The surface that this minibinder covered lay on a helix-turn-helix domain containing protein from Paenibacillus. It consisted of a largely nonpolar stretch of helix, edged with charged side chains and flanked by two loops. The binder, 71 residues long, laid its first two helices and the loop between them across this patch.

Target sequence: MASKGIEKDRRSIYLACEEMDFTWKRKDVDDFELMWSEGKSIRQIGEVLNRDPDEVLVLALDRIKNRKIEERPGGALGAMA

Starting binder sequence: ESALLAQMKRILEFFKSAEGYSPSFRKEAVPHMESIEDYFKKKVKESNSPDAEEMERILREMEKVIKKLRQ

Computed backbone of the complex, before any changes:
């Protein structure tokens, strides 16, 4: 029972409207801020955190507005050439 | 106001805040903002909300900000 994981035994599976989710666990926000400081792109950060880069961009804007991180010269791409 | 409208307003404020950021930041952010705007256009069309007029206004403001950031 406990090891069953996410079970989708119901046959009426609705494969989901494309929903964006702008909520974040505190731990993931902390991880985002560290990776941002390291120069990682929002695409790289999204891969690590399993989040859509669009959602990561919104988080970045939030954190800059709240003065938790700074914008950077490479922007969302980080150190990309 | 609906949860969708409130979310759209919050996102618009984040987009507006980017007007003061570096040109390189803005250039990279714009494609993602366009994707998010497209998402909200779809959600507004799918909604049957009494807030439809206000949502359309917010969409027009998002497009205006994105256009400015593209310059």
């Amino acid at each position: 029972m406990a090891s069953k994981g996410i079970e989708k035994d119901r046959r009426s599976i609705y494969l989901a409207c494309e929903e964006m989710d702008f909520t974040w666990k505190r731990k993931d926000v902390d991880d985002f801020e560290l990776m941002w400081s390291e120069g990682k792109s929002i695409r790289q950060i999204g891969e690590v955190l399993n989040r859509d880069p669009d959602e990561v961009l919104v988080l970045a804007l939030d954190r800059i507005k709240n003065r938790k991180i700074e914008e950077r010269p490479g922007g969302a791409l980080g150190a990309m050439a | 106001e609906s949860a969708l409208l409130a979310q759209m307003k919050r996102i618009l404020e984040f987009f507006k805040s980017a007007e003061g950021y570096s040109p390189s930041f803005r250039k990279e952010a714009v494609p993602h903002m366009e994707s998010i705007e497209d998402y909200f256009k779809k959600k507004v069309k799918e909604s049957n909300s009494p807030d439809a007029e206000e949502m359309e206004r917010i969409l027009r403001e998002m497009e205006k900000v994105i256009k400015k950031l593209r310059q």

All structures and binding outcomes described here were computed, and none was measured. Each step applied one or more swaps to the baseline, meaning the best design so far, and was compared with it. Swaps always refer to the binder, and the target's residues are identified as such.

The first step made two swaps in helix 1, E13→S and F14→A. Relative to the baseline, they were predicted to give a better binder. E13 had only grazed target K65, whereas the shorter serine formed a hydrogen bond with it. F14 had rested against target V58, L61, D62 and K65, and alanine kept only L61. The new bond may have helped, or a bulky ring may have suited the charged edge poorly, but the paired swaps could not be told apart. Both were carried forward.

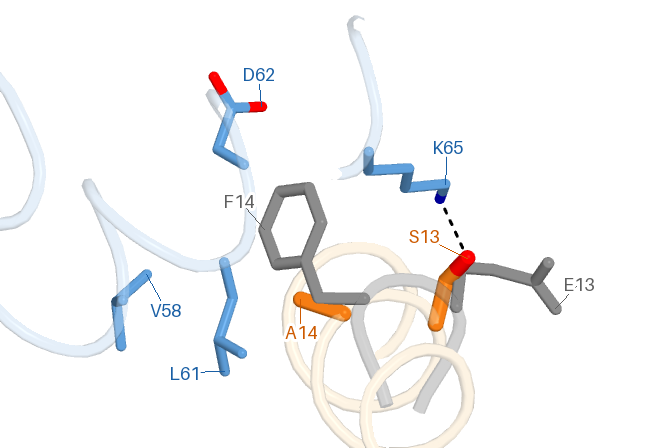
F14→A and E13→S with target V58, L61, D62 and K65, showing old side chains in gray, new ones in orange and target residues in blue. Throughout, dashed lines are the polar contacts of just the one model drawn; some don't hold up in repeat predictions, and the text doesn't count them.

The pairing of A18→E in helix 1 with F40→H in helix 2 was worth a look, because it was predicted to impair binding. A18 had brushed target L61, and glutamate found no lasting partner. Histidine still met target F22, as F40 had. Both swaps put more polar groups near nonpolar surface, a plausible cost, and neither was kept.

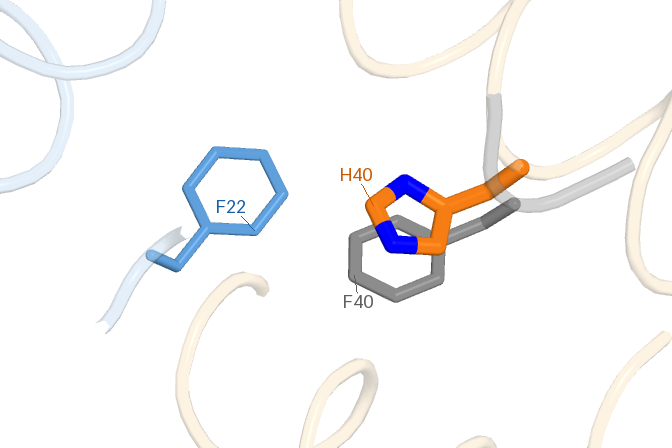
F40→H beside target F22.

Predicted affinity after F25→Q stood far below that of the baseline. From helix 2, F25 had nestled among target W36, L61, I64, E71 and G75, while glutamine reached only target G74. The binder's S22 also lost its hydrogen bonds to target E71. A polar amide was probably a poor filling for this greasy hollow, and F25 stayed.

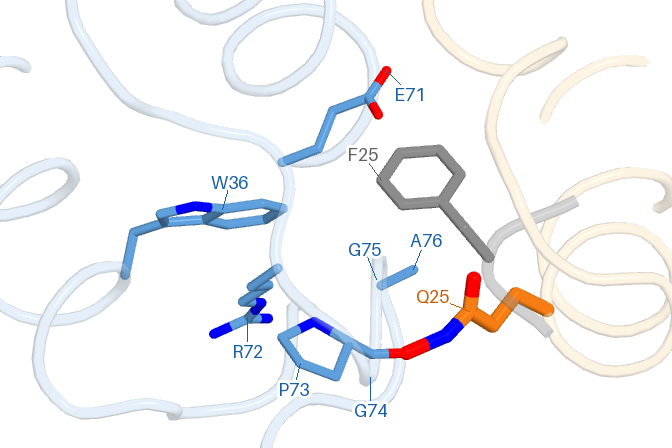
F25→Q with target W36 and the loop from E71 to A76.

Relative to the baseline, H32→F in helix 2 made for a poorer predicted binder. Histidine had lain against target I42, D54 and L57 and hydrogen-bonded to D54. Phenylalanine kept those neighbors and added target P53 and L77, but its ring could not form that bond. The wider contact apparently did not repay the loss, so the swap was dropped.

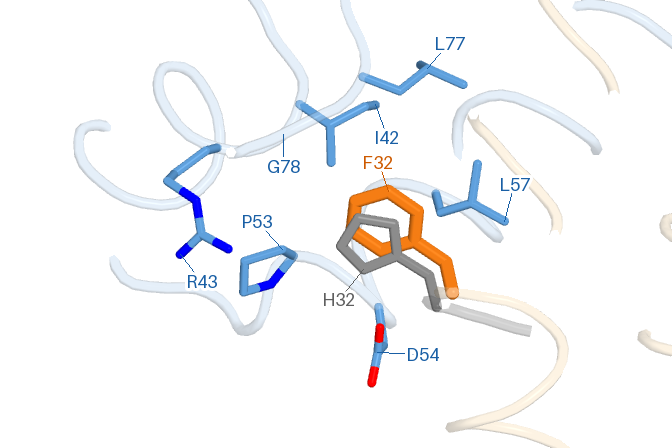
H32→F among target I42, P53, D54, L57 and L77.

The next step combined F25→L and S35→G in helix 2, which were predicted to weaken binding. Leucine touched target E71, G75 and A76 but no longer W36, L61 or I64. Glycine gave up the hydrogen bond from S35 to target D54, and it also tends to destabilize helices. This step alone could not apportion the blame, and the baseline stood.

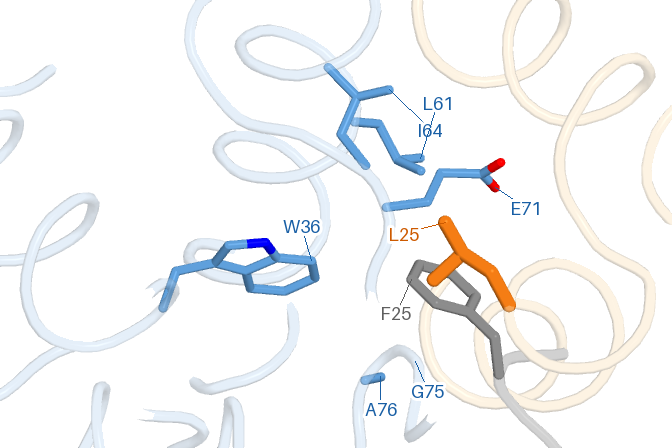
F25→L with target W36, L61, I64, E71, G75 and A76.

After I11→F, Y21→F, E28→M and M33→F, modelled affinity stood far below the baseline's. I11 had touched target F22, the loop residue Y21 had covered target L61, I64 and E71, and E28 had met target L77, while M33 only skimmed target L57 and L61. The variant could not be placed reliably on the target, leaving no new contacts to explain the result. It was set aside.

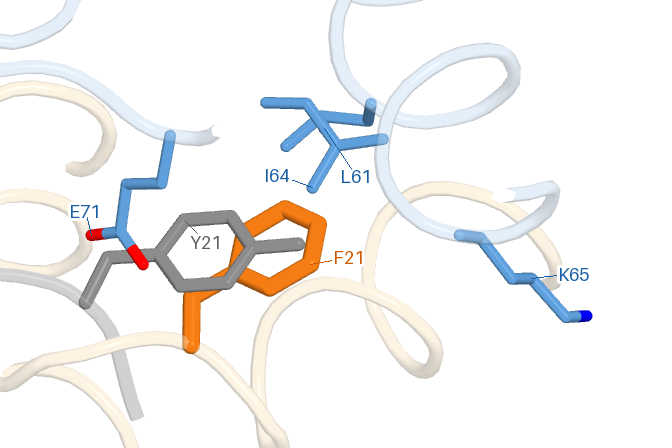
Y21→F near target L61, I64, K65 and E71.

Relative to the baseline, I11→L, F15→Y, S24→I and K43→E together gave a much poorer predicted binder. In helix 1, position 11 traded target F22 for V58, and tyrosine kept the contact of F15 with target L61. In helix 2, isoleucine lost the hydrogen bond from S24 to the backbone of target P73. The salt bridge from K43 to target E19 vanished too, leaving a glutamate near the like-charged target E18. These polar losses may have contributed, and all four swaps were discarded.

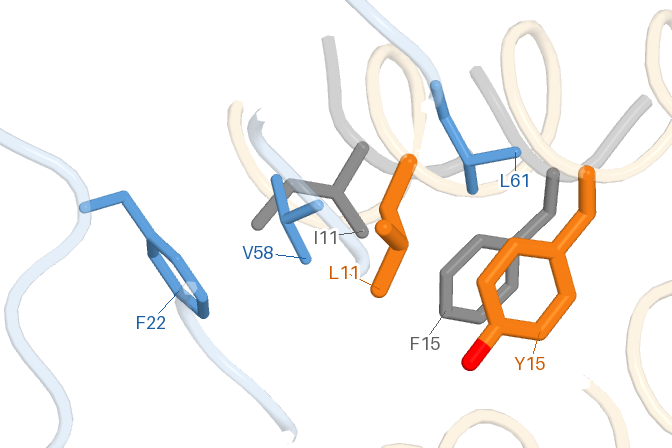
I11→L and F15→Y with target F22, V58 and L61.

H32→M was worth a look, because it was computed to impair binding severely. Methionine touched target I42, P53, D54 and L57, covering much the same ground as histidine, but made no hydrogen bond to D54. Since phenylalanine had lost the same bond, the inference was that this site needed a polar partner for the aspartate as well as bulk. H32 was retained.

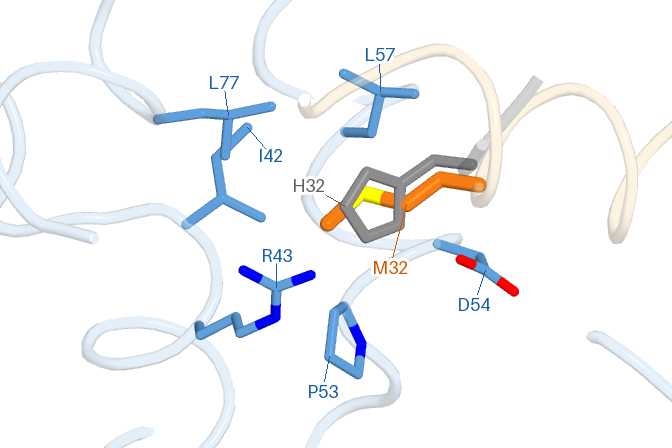
H32→M among target I42, P53, D54, L57 and L77.

Expected affinity after I11→W, F15→K, S22→Y and S24→I fell far below that of the baseline. I11 and F15 had supplied nonpolar contacts to target F22 and L61, while the two serines had hydrogen-bonded to target E71 and the P73 backbone. No trustworthy arrangement of the complex emerged. Added bulk, or a charge beside the target's leucine, could have been responsible, and nothing was carried forward.

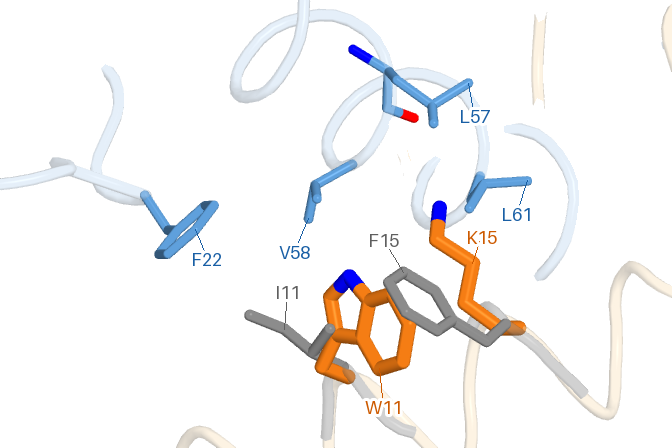
I11→W and F15→K with target F22, L57, V58 and L61, the variant laid onto the earlier design's pose.

Relative to the baseline, E28→I and A29→W in helix 2 produced a far poorer predicted binder. E28 had leaned on target L77, and A29 on target L57. The variant's position on the target was uncertain, so its contacts could not be read. Tryptophan may have needed more room than the alanine's site offered, though it was not tested alone. Both swaps were dropped.

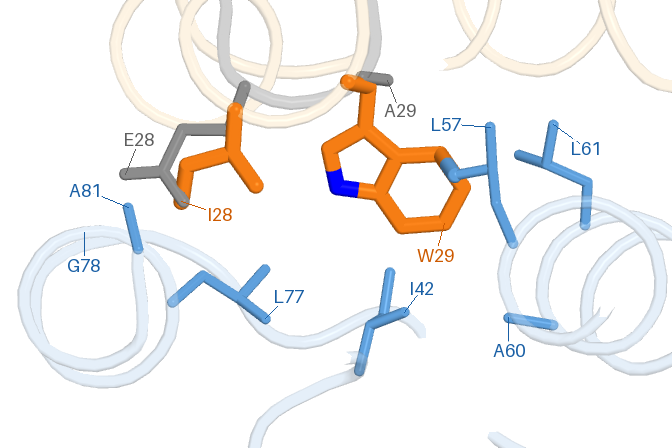
A29→W and E28→I near target I42, L57, L61 and L77.

The combination of I11→Y and Y21→H was predicted to impair binding badly. It replaced the side chains that had met target F22 on one flank and target L61, I64 and E71 on the other. No dependable bound structure was obtained, and the baseline stayed. Every variant with an aromatic ring at position 11 had fared this way, but each had carried other swaps.

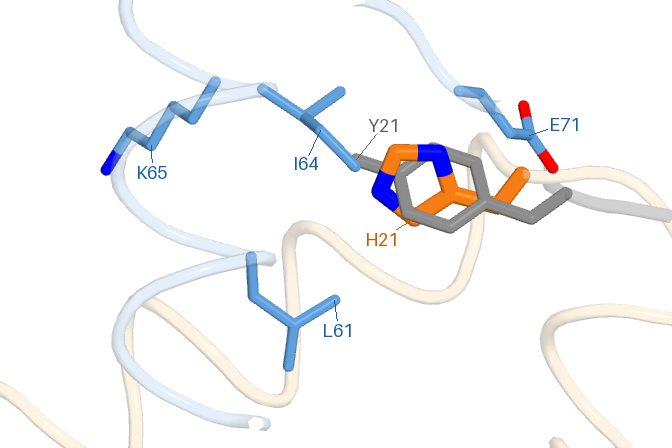
Y21→H near target L61, I64, K65 and E71.

Predicted affinity after S24→D and K42→Q, both in helix 2, stood about level with the baseline's. Aspartate lost the serine's hydrogen bond to the backbone of target P73, and neither lysine nor glutamine at position 42 held a lasting contact. The bond from S24 therefore looked dispensable, at least in this pairing. With no gain, the swaps were not adopted.

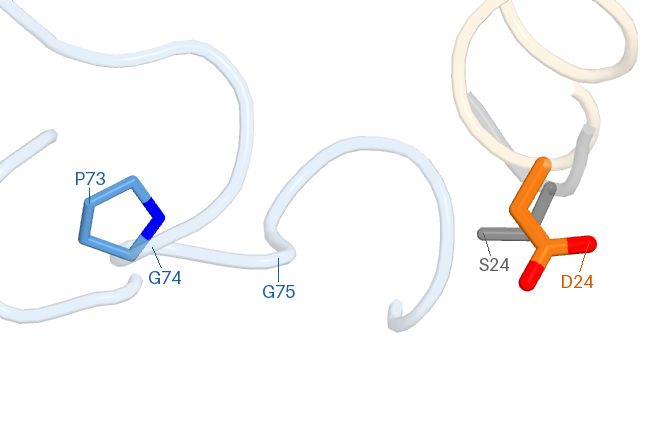
S24→D beside target P73, G74 and G75.

Relative to the baseline, F25→K made a far poorer predicted binder. Phenylalanine had occupied the hollow lined by target W36, L61 and I64, and with lysine no credible binding mode was found. Burying a charge among nonpolar side chains is costly, a likely explanation that agreed with the glutamine result. The swap was rejected.

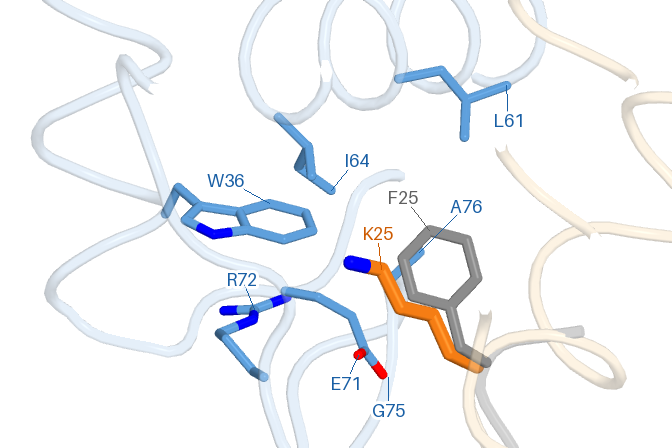
F25→K with target W36, L61, I64 and E71, the variant laid onto the earlier design's pose.

F25→L on its own was worth a look, because it left predicted binding about where it was. Leucine touched target G75 and A76 and lacked the ring's reach to W36, L61 and I64. Elsewhere, the binder's Y21 and Y39 gained hydrogen bonds to the backbone of target K65 and M20, perhaps compensating. Nonpolar character thus seemed more important here than an aromatic ring, and the earlier loss with F25→L and S35→G now pointed toward the glycine. F25 remained in the baseline.

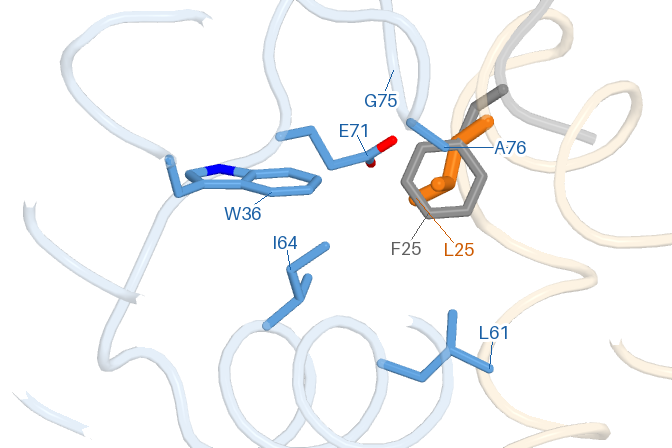
F25→L with target W36, L61, I64, E71, G75 and A76.

Modelled affinity after S24→I, F25→Y, Y39→G and K43→Y stood far below that of the baseline. These swaps altered both ends of helix 2's footprint: the contacts with target P73 and the hollow, and the hydrogen bond and salt bridge that Y39 and K43 had made with target E19. The complex could not be modelled with confidence, so no single cause could be named. None of the swaps was kept.

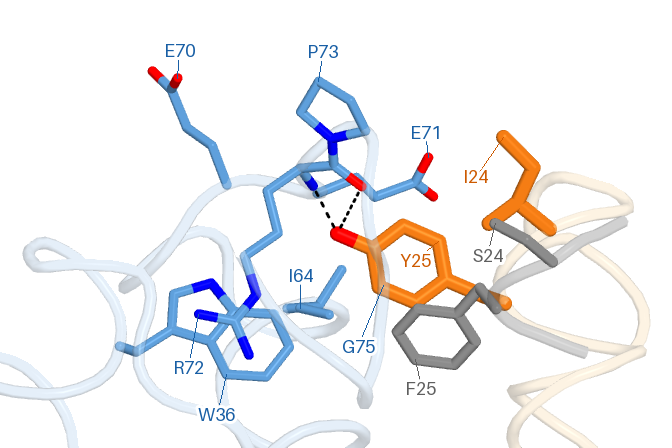
F25→Y and S24→I near target W36, I64, E71, P73 and G75.

Relative to the baseline, S35→R in helix 2 made a better predicted binder. Serine had offered target D54 a hydrogen bond, whereas arginine lay along that residue and formed a salt bridge with it. The binder's H32 also picked up target P53. Charge pairing was the likely source of the gain, consistent with the apparent cost of glycine, which offered the aspartate no partner. R35 joined the baseline.

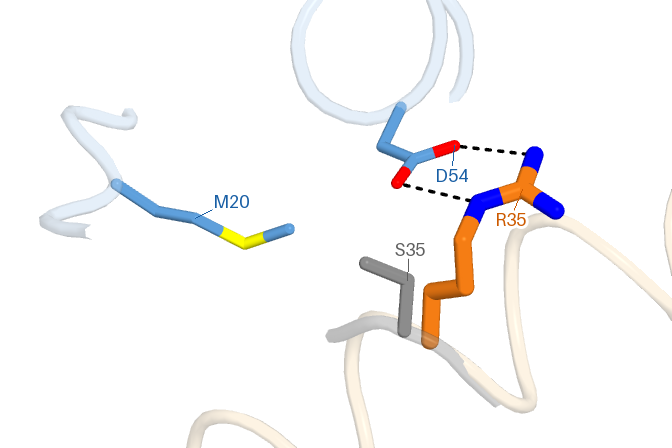
S35→R with target M20 and D54.

F15→L with F40→N, one swap in each contacting helix, was predicted to impair binding sharply. Leucine only brushed target L61, against which F15 had sat, and asparagine lost the contact of F40 with target F22. Uncovering these nonpolar spots probably hurt, although their shares could not be separated. Both phenylalanines stayed.

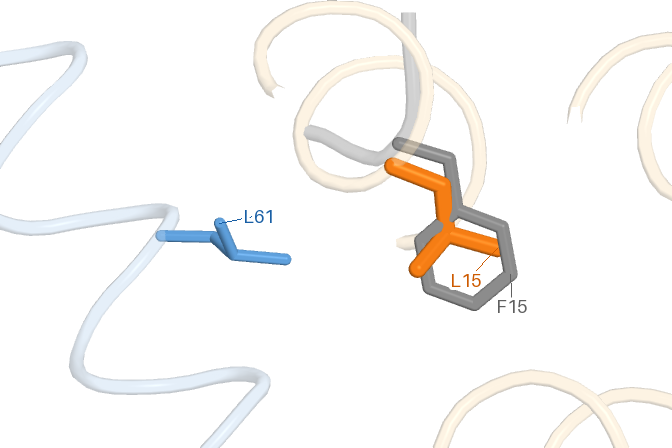
F15→L beside target L61.

Predicted affinity after R10→H, A14→L, E28→T and I36→V stood above that of the baseline. In helix 1, histidine grazed target D62 where arginine had had no lasting partner, and leucine extended alanine's contact with target L61 to D62 and K65. In helix 2, threonine kept target L77 and added a hydrogen bond to the backbone of target A76. Valine held target M20 and F22 but let go of D54. The fuller contact at 14 and the new bond at 28 were plausible contributors, though neither was isolated. All four were carried forward.

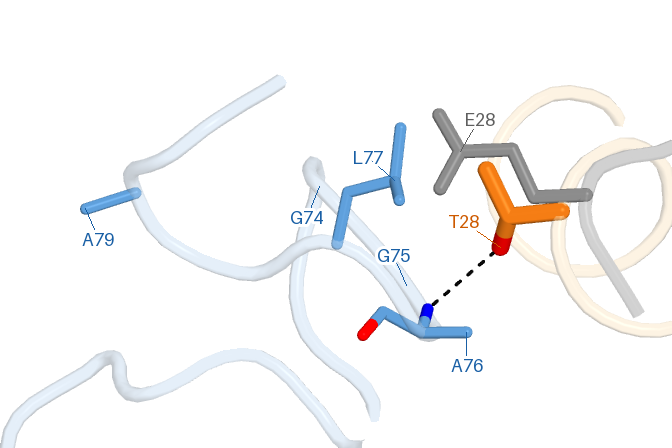
E28→T with target G74, G75, A76, L77 and A79.

That variant was the best overall, carrying R10→H, E13→S, F14→L (by way of alanine), E28→T, S35→R and I36→V. Its predicted binding was far better than that of the starting design, and its interface was modelled with confidence.

Final binder sequence: ESALLAQMKHILSLFKSAEGYSPSFRKTAVPHMERVEDYFKKKVKESNSPDAEEMERILREMEKVIKKLRQ

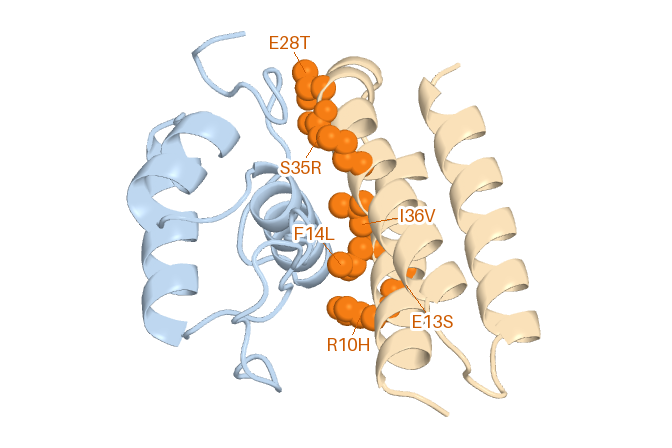
The whole final complex, with the target in pale blue, the binder in pale orange and side chains that differ from the start as orange spheres.

On this target, the predictions favored nonpolar cover with well-placed polar partners around it. The clearest preferences were for phenylalanine or leucine at binder position 25, by the hollow of target W36, L61 and I64, and for histidine at 32 and arginine at 35, both engaging target D54.

Other preferences rested on grouped swaps and were less certain. The best design covered target L61 with L14 and F15, target F22 with I11, V36 and F40, and target I64 with Y21, and it kept a small A29 against target L57. Its S13, S22 and T28 hydrogen-bonded to target K65, E71 and the A76 backbone. At the acidic loop, Y39 lay across target E18 to F22, while K42 and K43 formed salt bridges with target E18 and E19.

The predictions argued against a polar or charged side chain at 25 and a nonpolar one at 32. More tentatively, they disfavored glycine at 35, large rings at 11 or 29, polar replacements for F40, and an acidic residue at 43.